Antibody Fv design against a bacterial Rieske domain-containing protein

The target is a bacterial Rieske domain-containing protein: MPNAAFMFVKLASQSELPAEGEAKEFALGDKVICVANVNGVISAIDNVCLHRGGPLGQGTIEGDKLVCPWHGWQWDPKTGQAAHNPAAKLAIYPLKIENGEVMIEV

The starting Fv, numbered sequentially along its heavy (H:) and light (L:) chains, is: VH: QVQLVQSGAEVKKPGASVKVSCKASGYTFTSYAMHWVRQAPGQGLEWMGRILPRNGNTKYAPRLQDRVTMTRDTSTSTVYMELSSLRSEDTAVYYCARSKDSSLLYWGQGTTVTVSS VL: DVVMTQSPLSLPVTLGQPASISCKSSQSLGPDDGYAPLNWFQQRPGQSPRRLIYWVSILDSGVPDRFSGSGSGTDFTLKISRVEAEDVGVYYCMQYWLDMFTFGQGTRLEIK

Predicted starting complex, target first:
């Protein structure tokens, strides 16, 4: 059996995932995780926009970028990088779907 | 090659409604918000609202939210803006504009709506 | 609501001379690192608006490098280093806040 350092934890049921072109917030303990669906690719990143703390999971998808609803900073949900400030990067979380459950590695 | 082509000029009486169309081509219609901006004669630009074509969700300027409705038809890549209870102050050129960079990059040619008795 | 205030509203300029247009927001548009959702548009007579600058200072493709943008917080500036006849028109700043856009009143640039 792999040790606990390599185990995924449940974030949500697969039926709760955002539709294509949408993002959602998910609680995980003290964290809030943003899950985005871009062209069928599901990504998990930190929910707190580094600009002023805007809630990314309440944002929209524009092209392949996640748009913070406050001041419109754009983030690549696959890499966590800001589109217009390459020094700004959010944490990303490996994600898999197992037995109808969305699992992430934190 | 992104093109936004709007319907033709309209003349309306006060109290009527107008529905302006904006047909998009040259990009994936459902991937970008479509906004509407109007400009009264000799006046500045006024943002009216936007629609997300993928799901039809809208956000309207507070001044207009009781009178404006935006819809889309994904099968024809067309967005519609309807303004009801028209007044002479609604005389303007109405533009559709597509989002990019949390901004408005591509603009339609404009549609003149004249409201007169 | 964020209010965008441009000055001057009318700007007569001699050909070849610099022009400067101010745009001030009623609240900060972001940190003072130059990354804000502040845009500049040009509208030539009889035409649709054309975006010149986005994110304070990034010029759109095809925009001449005599145009530049700067600023942070609440104070933003569009500069034209040497005004040409084709620059006649109205210039608008625009910002993004809470999934909405707000324009400044416009600055009419004319050749005197």
């Amino acid at each position: 059996m792999p040790n606990a350092a390599f185990m995924f934890v449940k974030l949500a049921s697969q039926s709760e995932l955002p539709a294509e072109g949408e993002a959602k917030e998910f609680a995980l303990g003290d964290k809030v995780i943003c899950v985005a669906n871009v062209n069928g690719v599901i990504s998990a990143i930190d929910n707190v926009c580094l600009h002023r703390g805007g809630p990314l999971g309440q944002g929209t998808i524009e092209g392949d970028k996640l748009v913070c609803p406050w001041h419109g900073w754009q983030w690549d949900p696959k890499t966590g990088q800001a589109a217009h400030n390459p020094a700004a990067k959010l944490a990303i979380y490996p994600l898999k779907i197992e037995n109808g459950e969305v699992m992430i590695e934190v | 090659q992104v093109q936004l082509v709007q319907s033709g000029a309209e003349v309306k009486k006060p109290g009527a409604s107008v529905k302006v169309s904006c047909k998009a081509s040259g990009y994936t219609f459902t991937s970008y918000a479509m906004h509407w901006v109007r400009q009264a004669p000799g006046q500045g630009l006024e943002w009216m609202g936007r629609i997300l074509p993928r799901n039809g969700n809208t956000k309207y300027a507070p001044r207009l939210q009781d009178r404006v409705t935006m819809t889309r038809d994904t099968s024809t890549s067309t967005v519609y803006m309807e303004l009801s209870s028209l007044r002479s102050e609604d005389t303007a050129v109405y533009y559709c504009a597509r989002s990019k960079d949390s901004s408005l990059l591509y603009w339609g040619q404009g549609t003149t709506v004249t409201v007169s008795s | 609501d964020v209010v965008m205030t441009q000055s001057p509203l009318s700007l007569p300029v001699t050909l070849g001379q610099p022009a400067s247009i101010s745009c001030k927001s009623s609240q900060s548009l972001g940190p003072d690192d130059g990354y804000a959702p502040l845009n500049w548009f040009q509208q030539r007579p009889g035409q649709s608006p054309r975006r010149l600058i986005y994110w304070v200072s990034i010029l759109d493709s095809g925009v001449p490098d005599r145009f530049s943008g700067s600023g942070s917080g609440t104070d933003f500036t569009l500069k034209i280093s040497r005004v040409e006849a084709e620059d006649v028109g109205v210039y608008y700043c625009m910002q993004y806040w809470l999934d909405m856009f707000t324009f400044g009143q416009g600055t009419r640039l004319e050749i005197k």

Every structure and binding outcome here comes from computation, and nothing has been measured.

With W to M at position L:97, predicted binding to the target is worse. The tryptophan rests against W70 and H71 (target residues carry no prefix), while methionine reaches only H71. Packing also disappears between H:S102 and G72, L:P37 and H71, and L:Y96 and W70, so the cost may lie in a wider loosening.

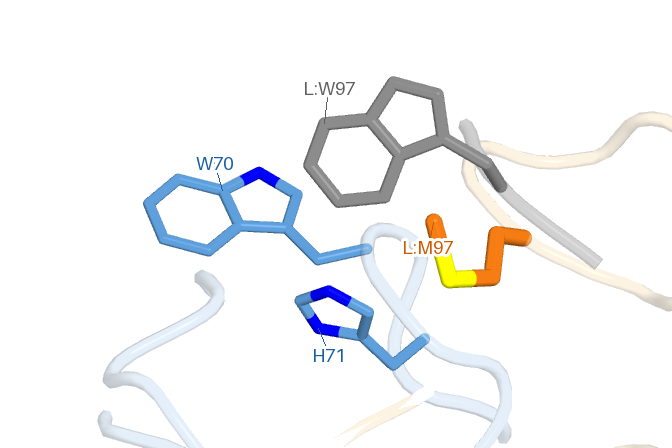
W to M at position L:97 beside target W70 and H71, with the old side chain in gray, the new one in orange and target residues in blue. These views use one predicted model apiece and draw its polar contacts as dashes; only those that persist from model to model count as bonds in the text.

Checked in silico, W to V at position L:97 looks like an upgrade. The compact valine only grazes W70 and H71, where tryptophan packs against both, so the contacts do not explain the gain. This becomes the best design so far, and L:V97 is carried forward.

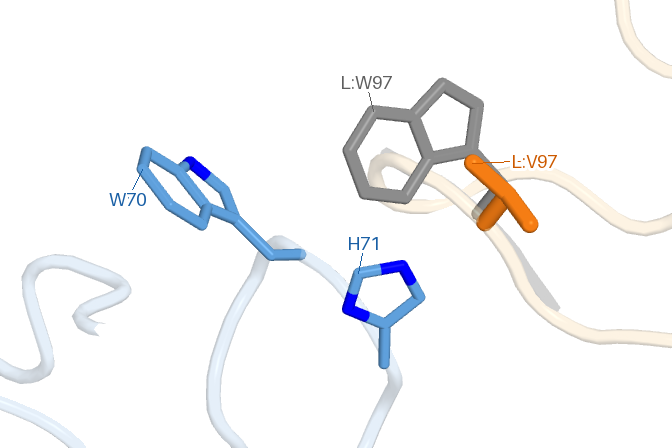
W to V at position L:97, with target W70 and H71.

The N to D substitution at position H:55 is predicted to hurt binding. Asparagine hydrogen-bonds to E22, whereas aspartate sets a negative charge beside that glutamate. The two side chains are similar in size, which makes repulsion the likely cause.

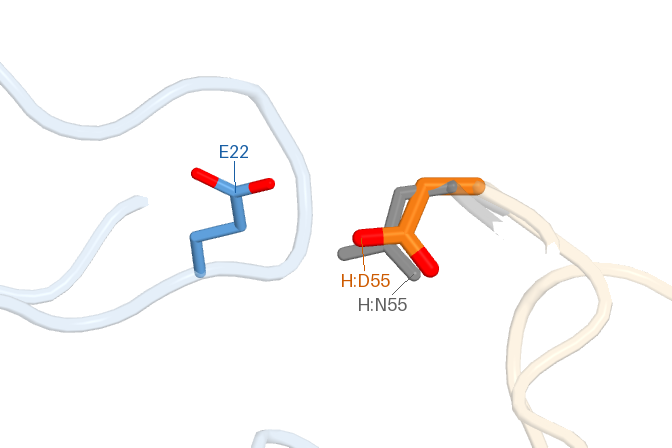
N to D at position H:55, with target E22.

Relative to the best design so far, S to K at position H:102 is expected to bind far worse. Serine lies against G72 and hydrogen-bonds to Q74 and the G72 backbone, while its own backbone bonds to E62. With lysine, the complex cannot be modelled reliably, perhaps because a long side chain does not fit here.

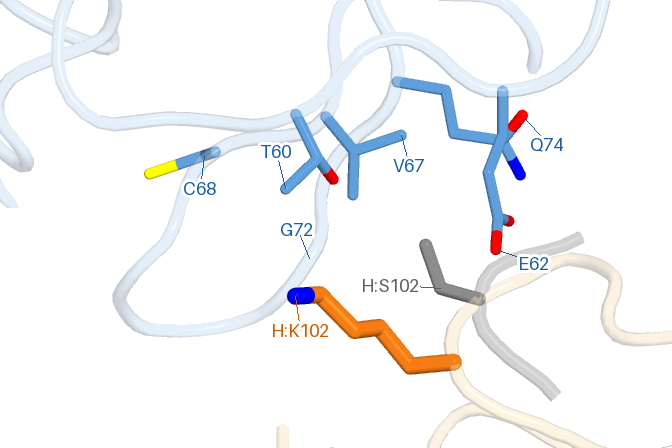
S to K at position H:102, with target T60, E62, V67, C68, G72 and Q74.

For S to G at position L:28, the computed binding outlook is likely negative. Removing the serine side chain costs its hydrogen bond to R52. Bonds from H:N55 to E22 and from the H:D101 and H:S102 backbones to E62 also go, suggesting that this serine helps seat the whole Fv.

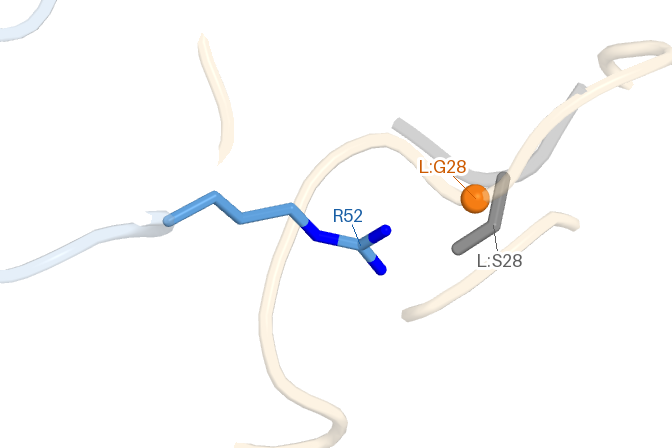
S to G at position L:28, with target R52.

With S to K at position H:99, modelled binding is far worse. Serine hydrogen-bonds to E62, and the lysine design yields no trustworthy placement on the target. Although its charge complements glutamate, lysine may simply need more room than this site offers.

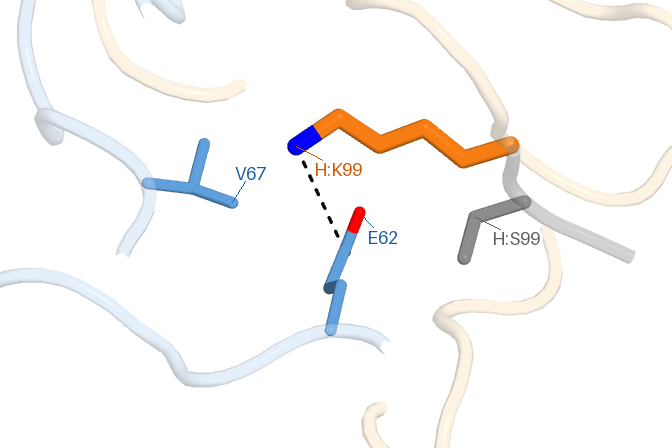
S to K at position H:99, with target E62 and V67.

In silico, P to V at position L:37 looks like an improvement. Proline contacts H71, while valine settles against G72 and W73, where its branched, nonpolar side chain may fit better. L:W55 shifts its packing from G72 to Q74, and H:R54 loses its salt bridge with E20. L:V37 joins L:V97 in the best design so far.

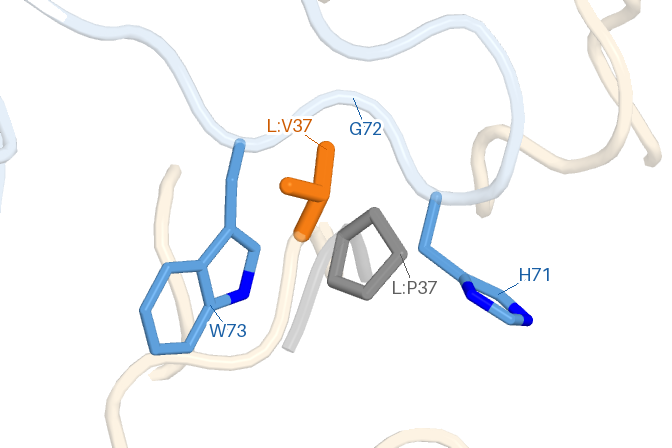
P to V at position L:37, with target H71, G72 and W73.

The Y to F substitution at position L:35 is predicted to be neutral for binding. Both rings lie against W73, H84 and N85, and the residue's backbone hydrogen bond moves from H84 to W73. The hydroxyl seems dispensable, but removing it brings no clear gain, so tyrosine stays.

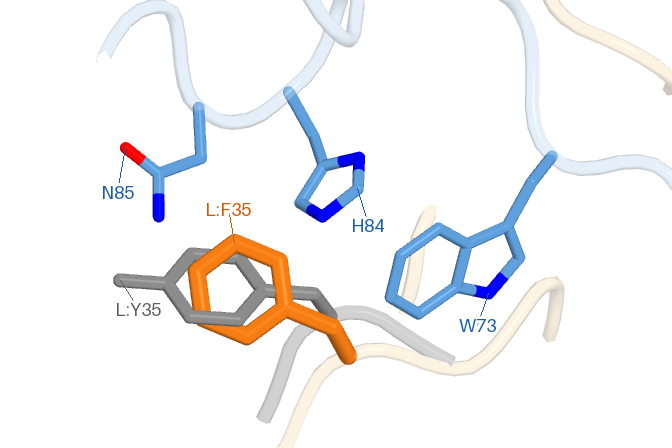
Y to F at position L:35, with target W73, H84 and N85.

Compared with the best design so far, R to Y at position H:50 is expected to bind about the same. Either residue only brushes T60, which may be why exchanging a charge for a ring matters so little. Arginine is retained.

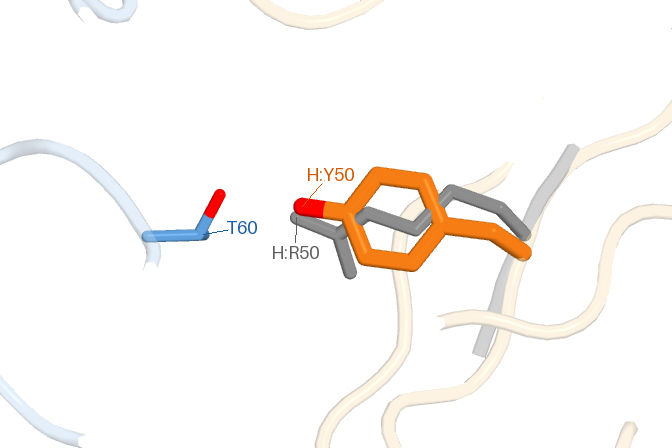
R to Y at position H:50, with target T60.

For G to A at position L:30, the predicted binding outlook is likely neutral. Like glycine, alanine has only marginal contact with H51 and R52, so the added methyl apparently finds little to pack against. L:Y35 loses its packing against N85, and the substitution is not kept.

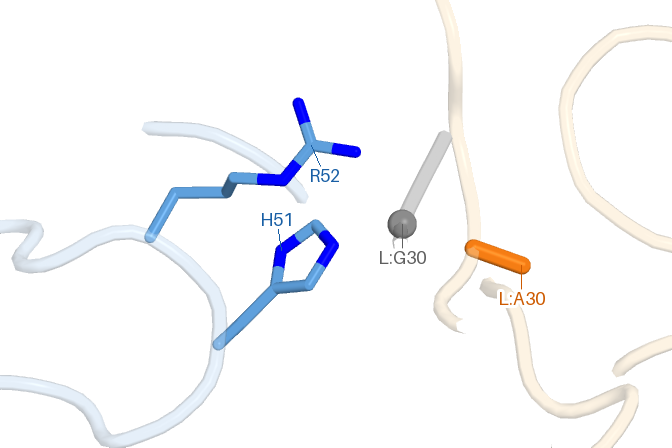
G to A at position L:30, with target H51 and R52.

With N to R at position H:55, computed binding is essentially unaffected. Arginine replaces the hydrogen bond to E22 with packing and a salt bridge, and H:R54 regains its bridge to E20. The cost of desolvating and ordering a long charged side chain may offset these gains. Asparagine stays.

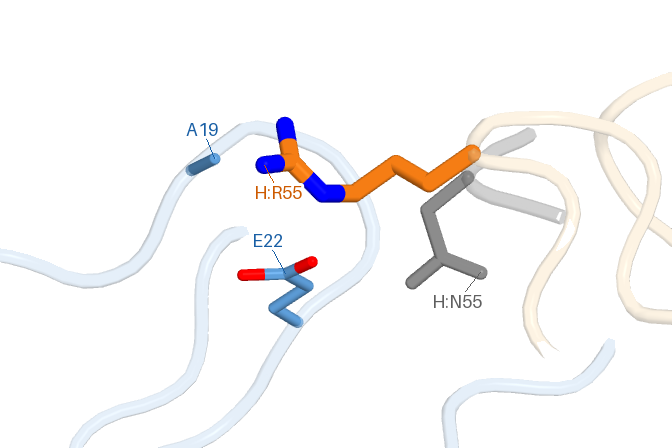
N to R at position H:55, with target A19 and E22.

Checked computationally, Y to F at position L:96 looks like an upgrade. Both rings contact P69, W70, H71 and G72, so the contacts leave the difference unexplained. One possibility is that this patch suits a ring with no hydroxyl to satisfy. L:F96 is carried forward with the two valines.

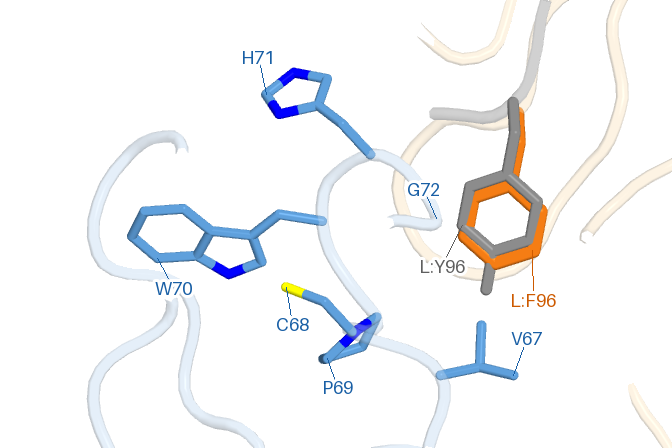
Y to F at position L:96, with target V67, C68, P69, W70, H71 and G72.

The S to I substitution at position H:102 is predicted to hurt binding severely. Isoleucine presses against V67, G72 and Q74 but makes none of serine's hydrogen bonds. The H:K100 and H:D101 backbones also release E62, and L:V37 loses its packing against W73. Together with the lysine result, this suggests that the site needs a small polar residue, and that nonpolar contact cannot replace its bonds.

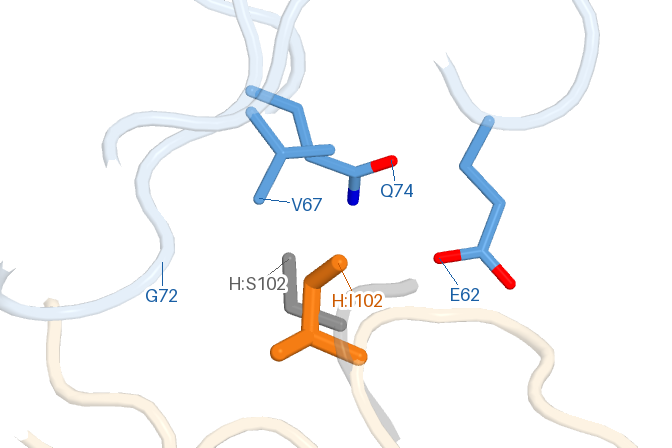
S to I at position H:102, with target E62, V67, G72 and Q74.

Relative to the best design so far, D to G at position L:99 is expected to bind worse. The hydrogen bond between its backbone and that of P69 survives, but L:F96 no longer packs against P69. Glycine's flexibility may loosen the loop that positions this ring.

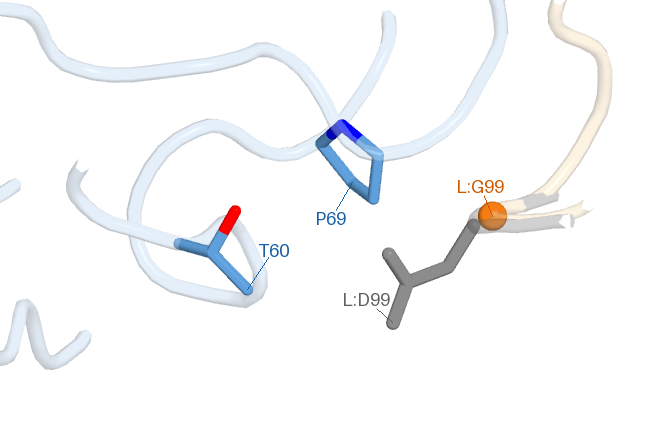
D to G at position L:99, with target T60 and P69.

For S to N at position H:99, the modelled binding outlook is strongly negative. Asparagine keeps a hydrogen bond to E62 and adds packing against it, so lost contacts do not account for the drop. Since lysine also fares badly here, a tight limit on size is a plausible reading.

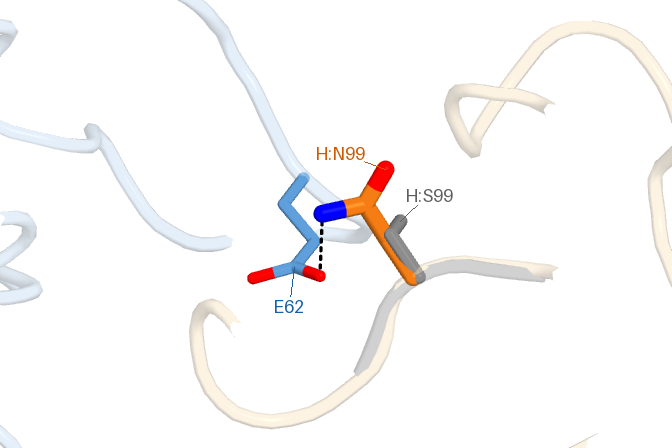
S to N at position H:99, with target E62.

With L to N at position L:29, predicted binding is about unchanged. The leucine backbone hydrogen-bonds to H51, whereas asparagine only skims H51 and H71. That bond appears to contribute little, and leucine is retained.

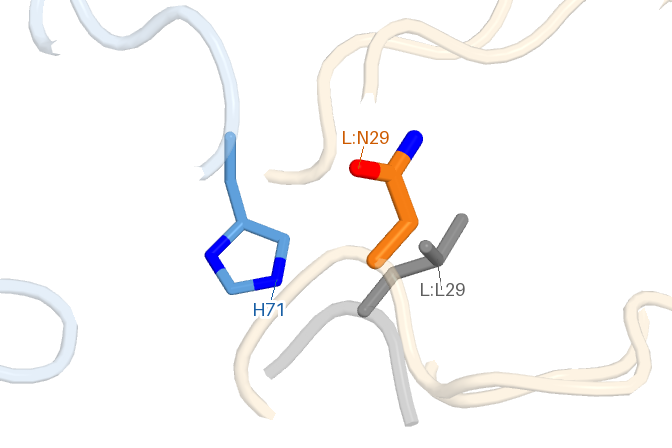
L to N at position L:29, with target H71.

The best design overall combines W to V at position L:97, P to V at position L:37 and Y to F at position L:96. It has a confidently modelled interface and is predicted to bind far better than the starting Fv. Its sequence is: VH: QVQLVQSGAEVKKPGASVKVSCKASGYTFTSYAMHWVRQAPGQGLEWMGRILPRNGNTKYAPRLQDRVTMTRDTSTSTVYMELSSLRSEDTAVYYCARSKDSSLLYWGQGTTVTVSS VL: DVVMTQSPLSLPVTLGQPASISCKSSQSLGPDDGYAVLNWFQQRPGQSPRRLIYWVSILDSGVPDRFSGSGSGTDFTLKISRVEAEDVGVYYCMQFVLDMFTFGQGTRLEIK

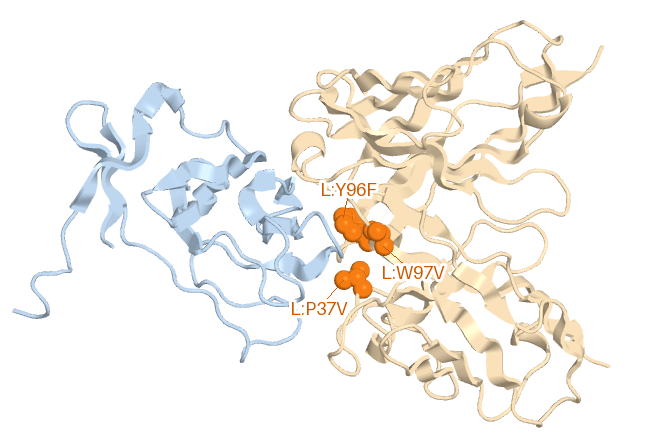
The final complex, with the target in pale blue, the binder in pale orange and the side chains that differ from the start as orange spheres.

The predictions favor a binder whose heavy chain meets E62, G72 and Q74 with small polar residues. Serines at H:99 and H:102, helped by the backbones of H:K100 and H:D101, form this hydrogen-bond network. Nearby, H:S31 bonds to the G63 backbone, H:Y32 covers E62 and G63, and H:R54 pairs with E20, though none of these three is varied. Opposite E22, a neutral amide or a positive charge serves about equally at H:55.

On the light chain, the predictions favor nonpolar side chains around the target stretch from P69 to W73: phenylalanine at L:96, valine at L:37, and valine over tryptophan or methionine at L:97. The backbones of L:L98 and L:D99 bond to the same stretch. Serine at L:28 supplies a hydrogen bond to R52, and either tyrosine or phenylalanine at L:35 covers H84 and N85. The substitutions tried at H:50, L:29 and L:30 make little difference.

Above all, the predictions argue against larger side chains at H:99 and H:102, even ones that add contact. They also disfavor a negative charge at H:55 and glycine at L:28 or L:99.